Client: The target is a bacterial Se/S carrier protein-like domain-containing protein.

Target sequence: MTDNTAAGQFTYIFAGSVPLNIKIHSMLEAELDFVTLDPAPEWVTRDCAVVVKIKKRDLGRAKKILKNLNISNIEYFA

Starting antibody Fv, with heavy (HC) and light (LC) chains each numbered sequentially: VH: EVQLVESGGGLVQPGGSLRLSCAASGFTISNYSMHWVRQAPGKGLEWVASIRVHDDKIYYADSVKGRFTISADTSKNTAYLQMNSLRAEDTAVYYCARDKHLALAYWGQGTLVTVSS VL: DIQMTQSPSSLSASVGDRVTITCRASQRVDDYDLLAWYQQKPGKAPKLLIYSADNLASGVPSRFSGSRSGTDFTLTISSLQPEDFATYYCQQSDLFSSWTFGQGTKVEIK

Backbone model:
């Protein structure tokens, strides 16, 4: 999977708490070549300070990696 | 294999300038943060600066703010530390490092900077 | 800047001893556990041992372990080996700010 400028946009992952997002970051980092932690965007109205950032092209793979977690409300958004 | 090779260290007078380079191989720096860490002779480790390359988020230690500039050139897969207004207390081995798991997992061998009259 | 305080500054130990080093951040870090431990031998670059308080880095012997108790982080070497005589550093990552090393703990042969 090579860089794709149309897929170079990012998707954000939110799991309800900073510790859960740090865990998600570590799990995705094992499989993906780009995973960062970002301050939550202002349009996120939750108390969470942090979101996980991935490339949009990796969204399907991220969902597959994360589906085995016992986390009931992982949100994916652009 | 991840490798980091620092260069550009040497002897410089107080008030002088020096540019360090960190050539990376085995990964693409645009996907990561690059860090500089220094160690004065006989002393502990001091984190100096970082750059998150894809969006140029840059952080500095207070001891170097305004004097040092971290940058990256993705076409050369290389990070840099421009050091201006050098002082005797800047004398150290300077290490380049790359993060993994929010820790410094990969380190270069270091380059010595000596600031002396 | 966040200060990391390591204890002790140095210690002498024998091969086979259990060694414990403690690190305390000057600032509260309740939910993140973003503390790493490094080993450094003279003339060499540091080597990552532990990340996220208690995760063993790749290739690091299992006699090394990390833990958190309240606001203190601990590195333990369960049975000291001759190659473990070195200086050890803790380091806290701040997600969106500066990173900070402790002052180091020198482990010497008794």

Consultant: All structures and binding effects here are computed predictions, not experimental measurements.

Client: What does LC Y32R/F96L do?

Consultant: Predicted binding is much weaker than for the starting design, which remains the reference. LC Tyr32 originally rests against target helix residues Val18 and Ile22, and LC Phe96 against target Leu37, Asp38, Pro39 and Val50. The mutant cannot be placed reliably. Removing two rings from largely hydrophobic patches probably hurts, but their shares cannot be separated.

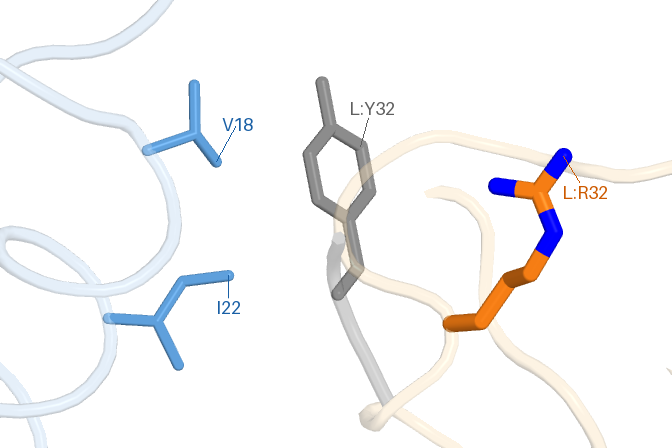
LC Y32R on the reference pose near target Val18 and Ile22, with the old side chain gray, the new orange and the target blue. In every panel, a dashed line is a polar contact in that particular model; the text goes by what most predictions agree on, which may be fewer bonds.

Client: And HC N31L with LC Y32N?

Consultant: It underperforms badly in silico. In the reference, HC Asn31 lies against target Phe34; the mutant has no dependable pose. Losing LC Tyr32's cover of the helix is again a plausible cause, though not an isolated one.

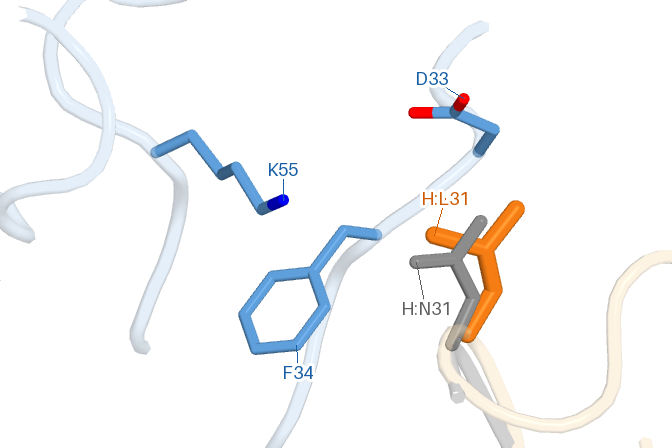
HC N31L on the reference pose, with target Asp33, Phe34 and Lys55.

Client: What about LC D54S/N55S?

Consultant: Predicted binding is stronger, making this the reference. Neither CDR-L2 position holds a steady target contact before or after, and HC His101 loses hydrogen bonds to target Ser26 and Glu29. The contacts do not explain the gain.

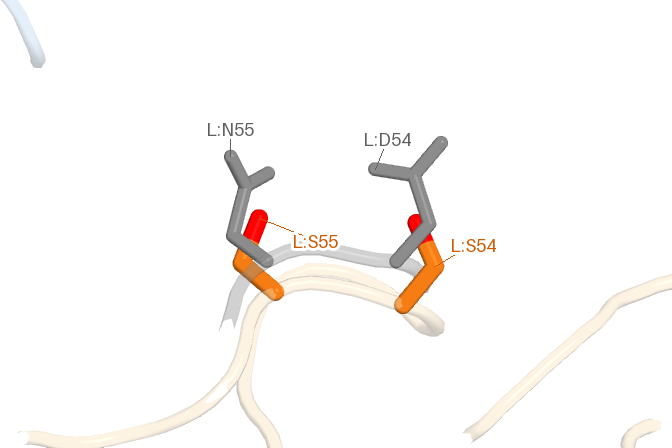
LC D54S/N55S, with no target residue close enough to draw.

Client: How does LC D31A fare?

Consultant: Predicted binding is essentially unchanged, so the reference stays. Neither aspartate nor alanine engages the target consistently here, suggesting the charge matters little.

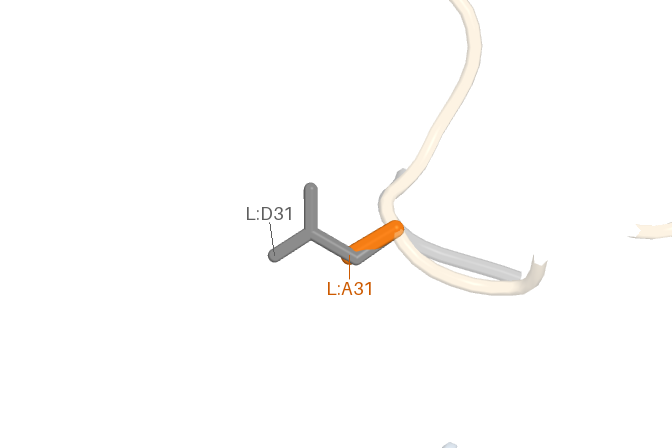
LC D31A, with no target residue in range.

Client: Suppose HC D55G is paired with LC L95R?

Consultant: That is expected to hurt greatly. HC Asp55 forms a salt bridge with target Lys53, despite sitting near the acidic target Asp38, while LC Leu95 grazes target Leu37 and Val50. The mutant's placement is uncertain, but losing the bridge or bringing charge beside hydrophobic residues could each be costly.

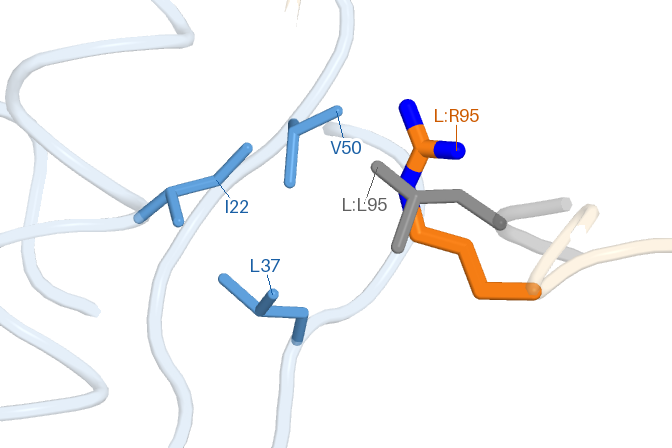
LC L95R on the reference pose, with target Ile22, Leu37 and Val50.

Client: What about LC F96I alone?

Consultant: Predicted binding is far weaker. Phenylalanine spans target Leu37, Asp38, Pro39 and Val50, whereas isoleucine yields no reliable complex. Hydrophobicity alone seems insufficient: this strand surface probably suits a broad, flat ring better than a branched chain.

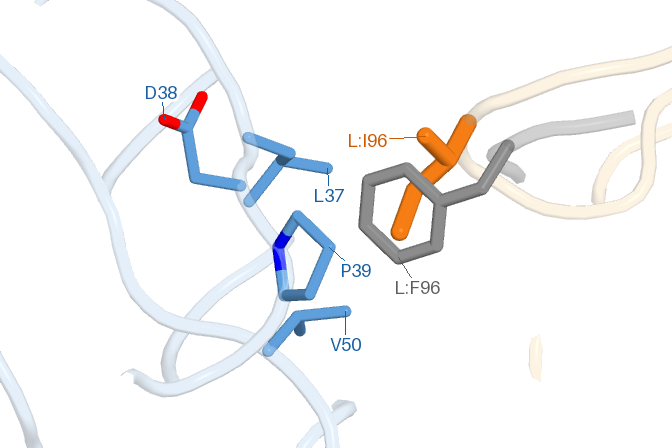
LC F96I with target Leu37, Asp38, Pro39 and Val50.

Client: And HC I29F?

Consultant: It outperforms the reference in silico and replaces it. Neither side chain contacts the target steadily, but nearby HC Thr28 and HC Tyr32 gain hydrogen bonds to target Asp33, with the tyrosine also reaching its backbone. The larger residue may reposition CDR-H1 against this target loop.

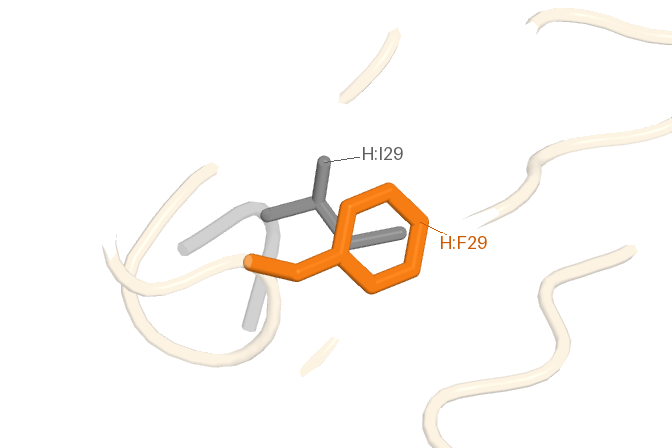
HC I29F, with no target residue near enough to show.

Client: What happens with HC Y32F/R52D?

Consultant: The pair is expected to hurt severely. Lacking the hydroxyl, HC Phe32 merely brushes target Asp33, where tyrosine makes hydrogen bonds. HC Arg52 pairs with target Asp38 and hydrogen-bonds to the target Leu37 backbone; aspartate does neither and may be repelled. Both losses could contribute.

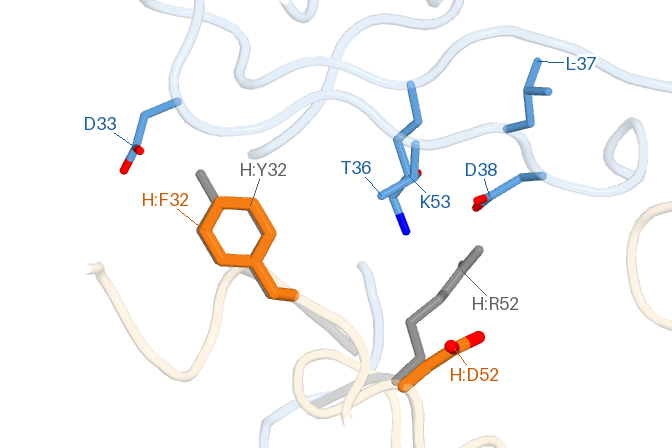
HC Y32F/R52D with target Asp33, Thr36, Leu37, Asp38 and Lys53.

Client: How does LC D31A do on the current reference?

Consultant: It performs about equally in silico and is not kept. The aspartate only skims target Pro19, and alanine gives up that apparently dispensable contact.

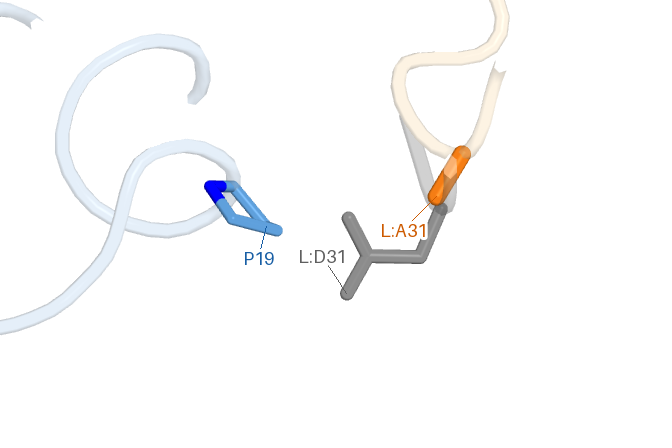
LC D31A beside target Pro19.

Client: And HC K100S?

Consultant: Predicted binding is much weaker. Lysine makes only marginal contact with target Glu29, while serine gains a hydrogen bond to it, so direct contacts do not account for the drop. Lysine may offer longer-range attraction or support the shape of CDR-H3.

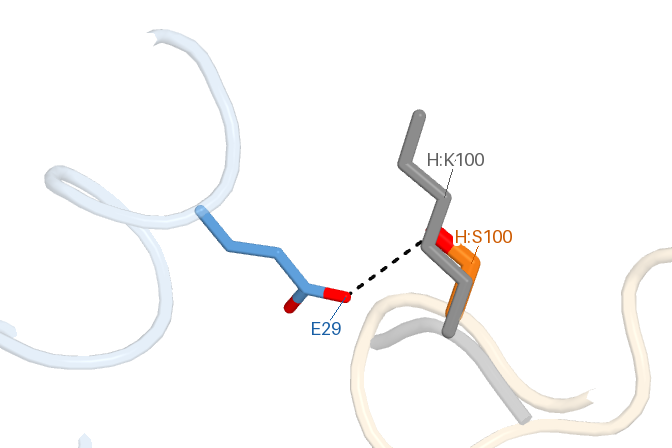
HC K100S beside target Glu29.

Client: What does LC D94R do?

Consultant: It underperforms in silico. Neither residue has a lasting target contact, yet the pose shifts. HC Thr28 and Asn31 lose hydrogen bonds to target Asp33, and HC Asn31 leaves target Phe34. New contacts, including HC Tyr32 with target Glu29 and HC His54 with target Thr36, apparently fail to compensate.

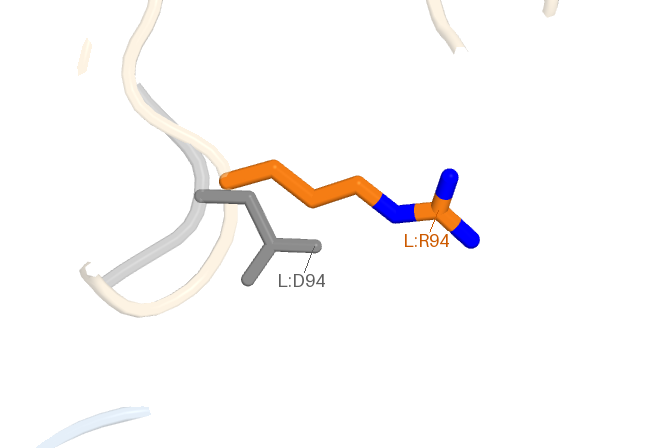
LC D94R with the old binder laid onto the new pose and no target residue in range.

Client: What about HC K100E?

Consultant: It is expected to hurt substantially. Lysine's light contact with target Glu29 gives way to a complex too uncertain to interpret. Repulsion between glutamates is plausible, but serine's result suggests that losing lysine is itself costly.

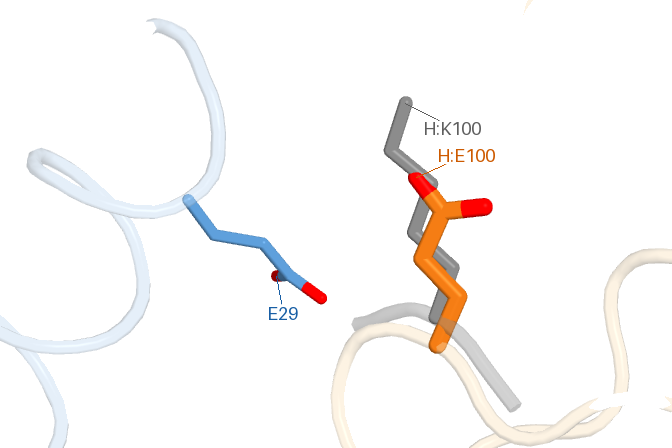
HC K100E on the reference pose, beside target Glu29.

Client: And HC T28R/L102Y?

Consultant: Predicted binding is weaker. HC Tyr102 retains leucine's packing against target His25 and Leu37 and adds a hydrogen bond to the latter's backbone. HC Arg28, however, loses threonine's bond to target Asp33 and approaches the similarly charged target Arg57. That looks the likelier liability, although neither mutation appears alone.

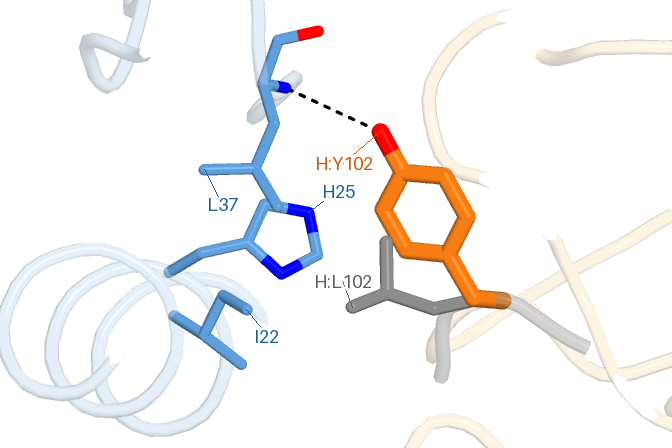
HC L102Y with target Ile22, His25 and Leu37.

Client: How about HC K100Y with LC F96W?

Consultant: This design underperforms by a wide margin in silico. No trustworthy pose shows whether tyrosine reaches target Glu29 or tryptophan covers phenylalanine's patch. The other HC Lys100 replacements suggest that losing lysine could be enough.

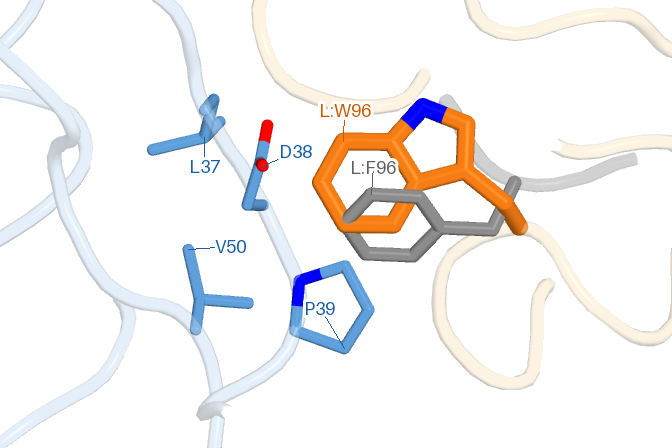
LC F96W with target Leu37, Asp38, Pro39 and Val50.

Client: What does HC R52N do?

Consultant: Predicted binding is far weaker. The short, neutral asparagine loses both the salt bridge to target Asp38 and the hydrogen bond to the target Leu37 backbone. Arginine's reach and charge seem to outweigh any repulsion from nearby target Lys53.

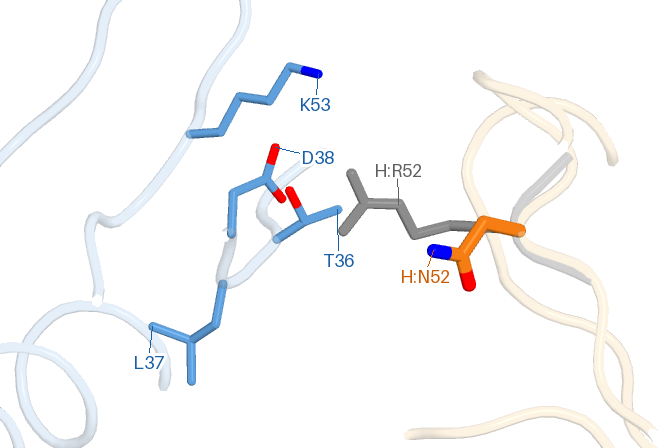
HC R52N with target Thr36, Leu37, Asp38 and Lys53.

Client: And HC L102M with LC F96W?

Consultant: Together they are expected to hurt. Methionine still lies against target His25 and Leu37, and tryptophan covers the same target residues as phenylalanine. The unchanged partners leave the loss unexplained; methionine's flexibility or tryptophan's bulk might worsen the fit.

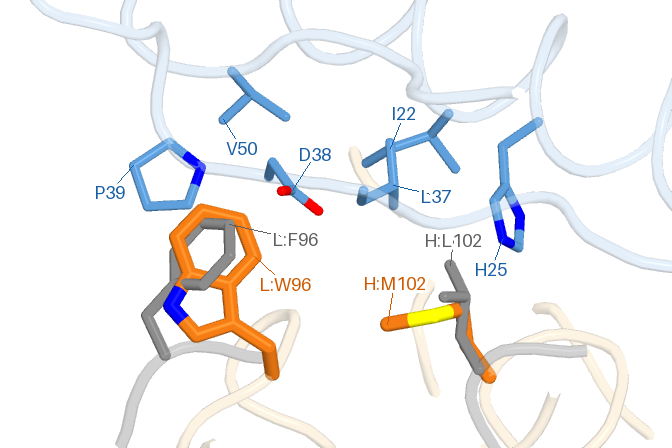
HC L102M and LC F96W with target Ile22, His25, Leu37, Asp38, Pro39 and Val50.

Client: What about LC S93H/D94R?

Consultant: It outperforms in silico and becomes the reference. Neither position contacts the target steadily, before or after. Since LC D94R alone underperforms, histidine makes the difference in this pairing, perhaps by shaping CDR-L3. Its effect without the arginine is unknown.

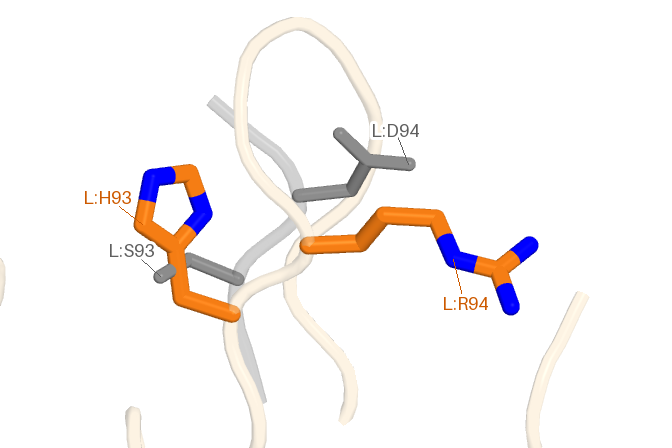
LC S93H/D94R, with no target residue close enough to draw.

Client: Which design is best overall?

Consultant: The one carrying HC I29F and LC D54S/N55S/S93H/D94R, whose predicted binding is much stronger than at the start, with a confidently modelled interface.

Its sequence: VH: EVQLVESGGGLVQPGGSLRLSCAASGFTFSNYSMHWVRQAPGKGLEWVASIRVHDDKIYYADSVKGRFTISADTSKNTAYLQMNSLRAEDTAVYYCARDKHLALAYWGQGTLVTVSS VL: DIQMTQSPSSLSASVGDRVTITCRASQRVDDYDLLAWYQQKPGKAPKLLIYSASSLASGVPSRFSGSRSGTDFTLTISSLQPEDFATYYCQQHRLFSSWTFGQGTKVEIK

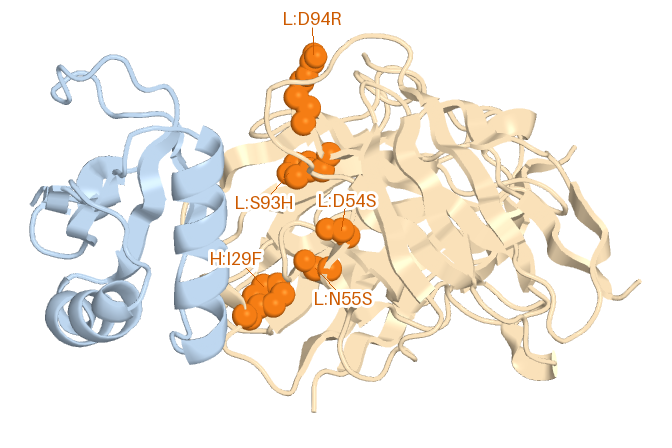
The whole final complex, with the target pale blue, the binder pale orange and mutated side chains as orange spheres.

Client: What does this target want from a binder?

Consultant: The predictions favor hydrophobic cover of its helical and strand surfaces: a phenyl ring at LC 96 over target Leu37, Pro39 and Val50 and, judging only from paired mutations, LC Tyr32 on target Val18 and Ile22 and HC Leu102 against target His25 and Leu37.

Around the target's acids, they favor long, positive side chains, with HC Arg52 at Asp38 and HC Lys100 near Glu29, plus neutral hydrogen-bond donors at HC Thr28, Asn31 and Tyr32 for target Asp33.

They disfavor shortening or neutralizing those two basic residues, putting an aliphatic residue at LC 96 and, more tentatively, placing positive charge near target Arg57. Every retained mutation lacks steady target contact, so the predictions favor preserving the contact residues while varying the loop positions around them.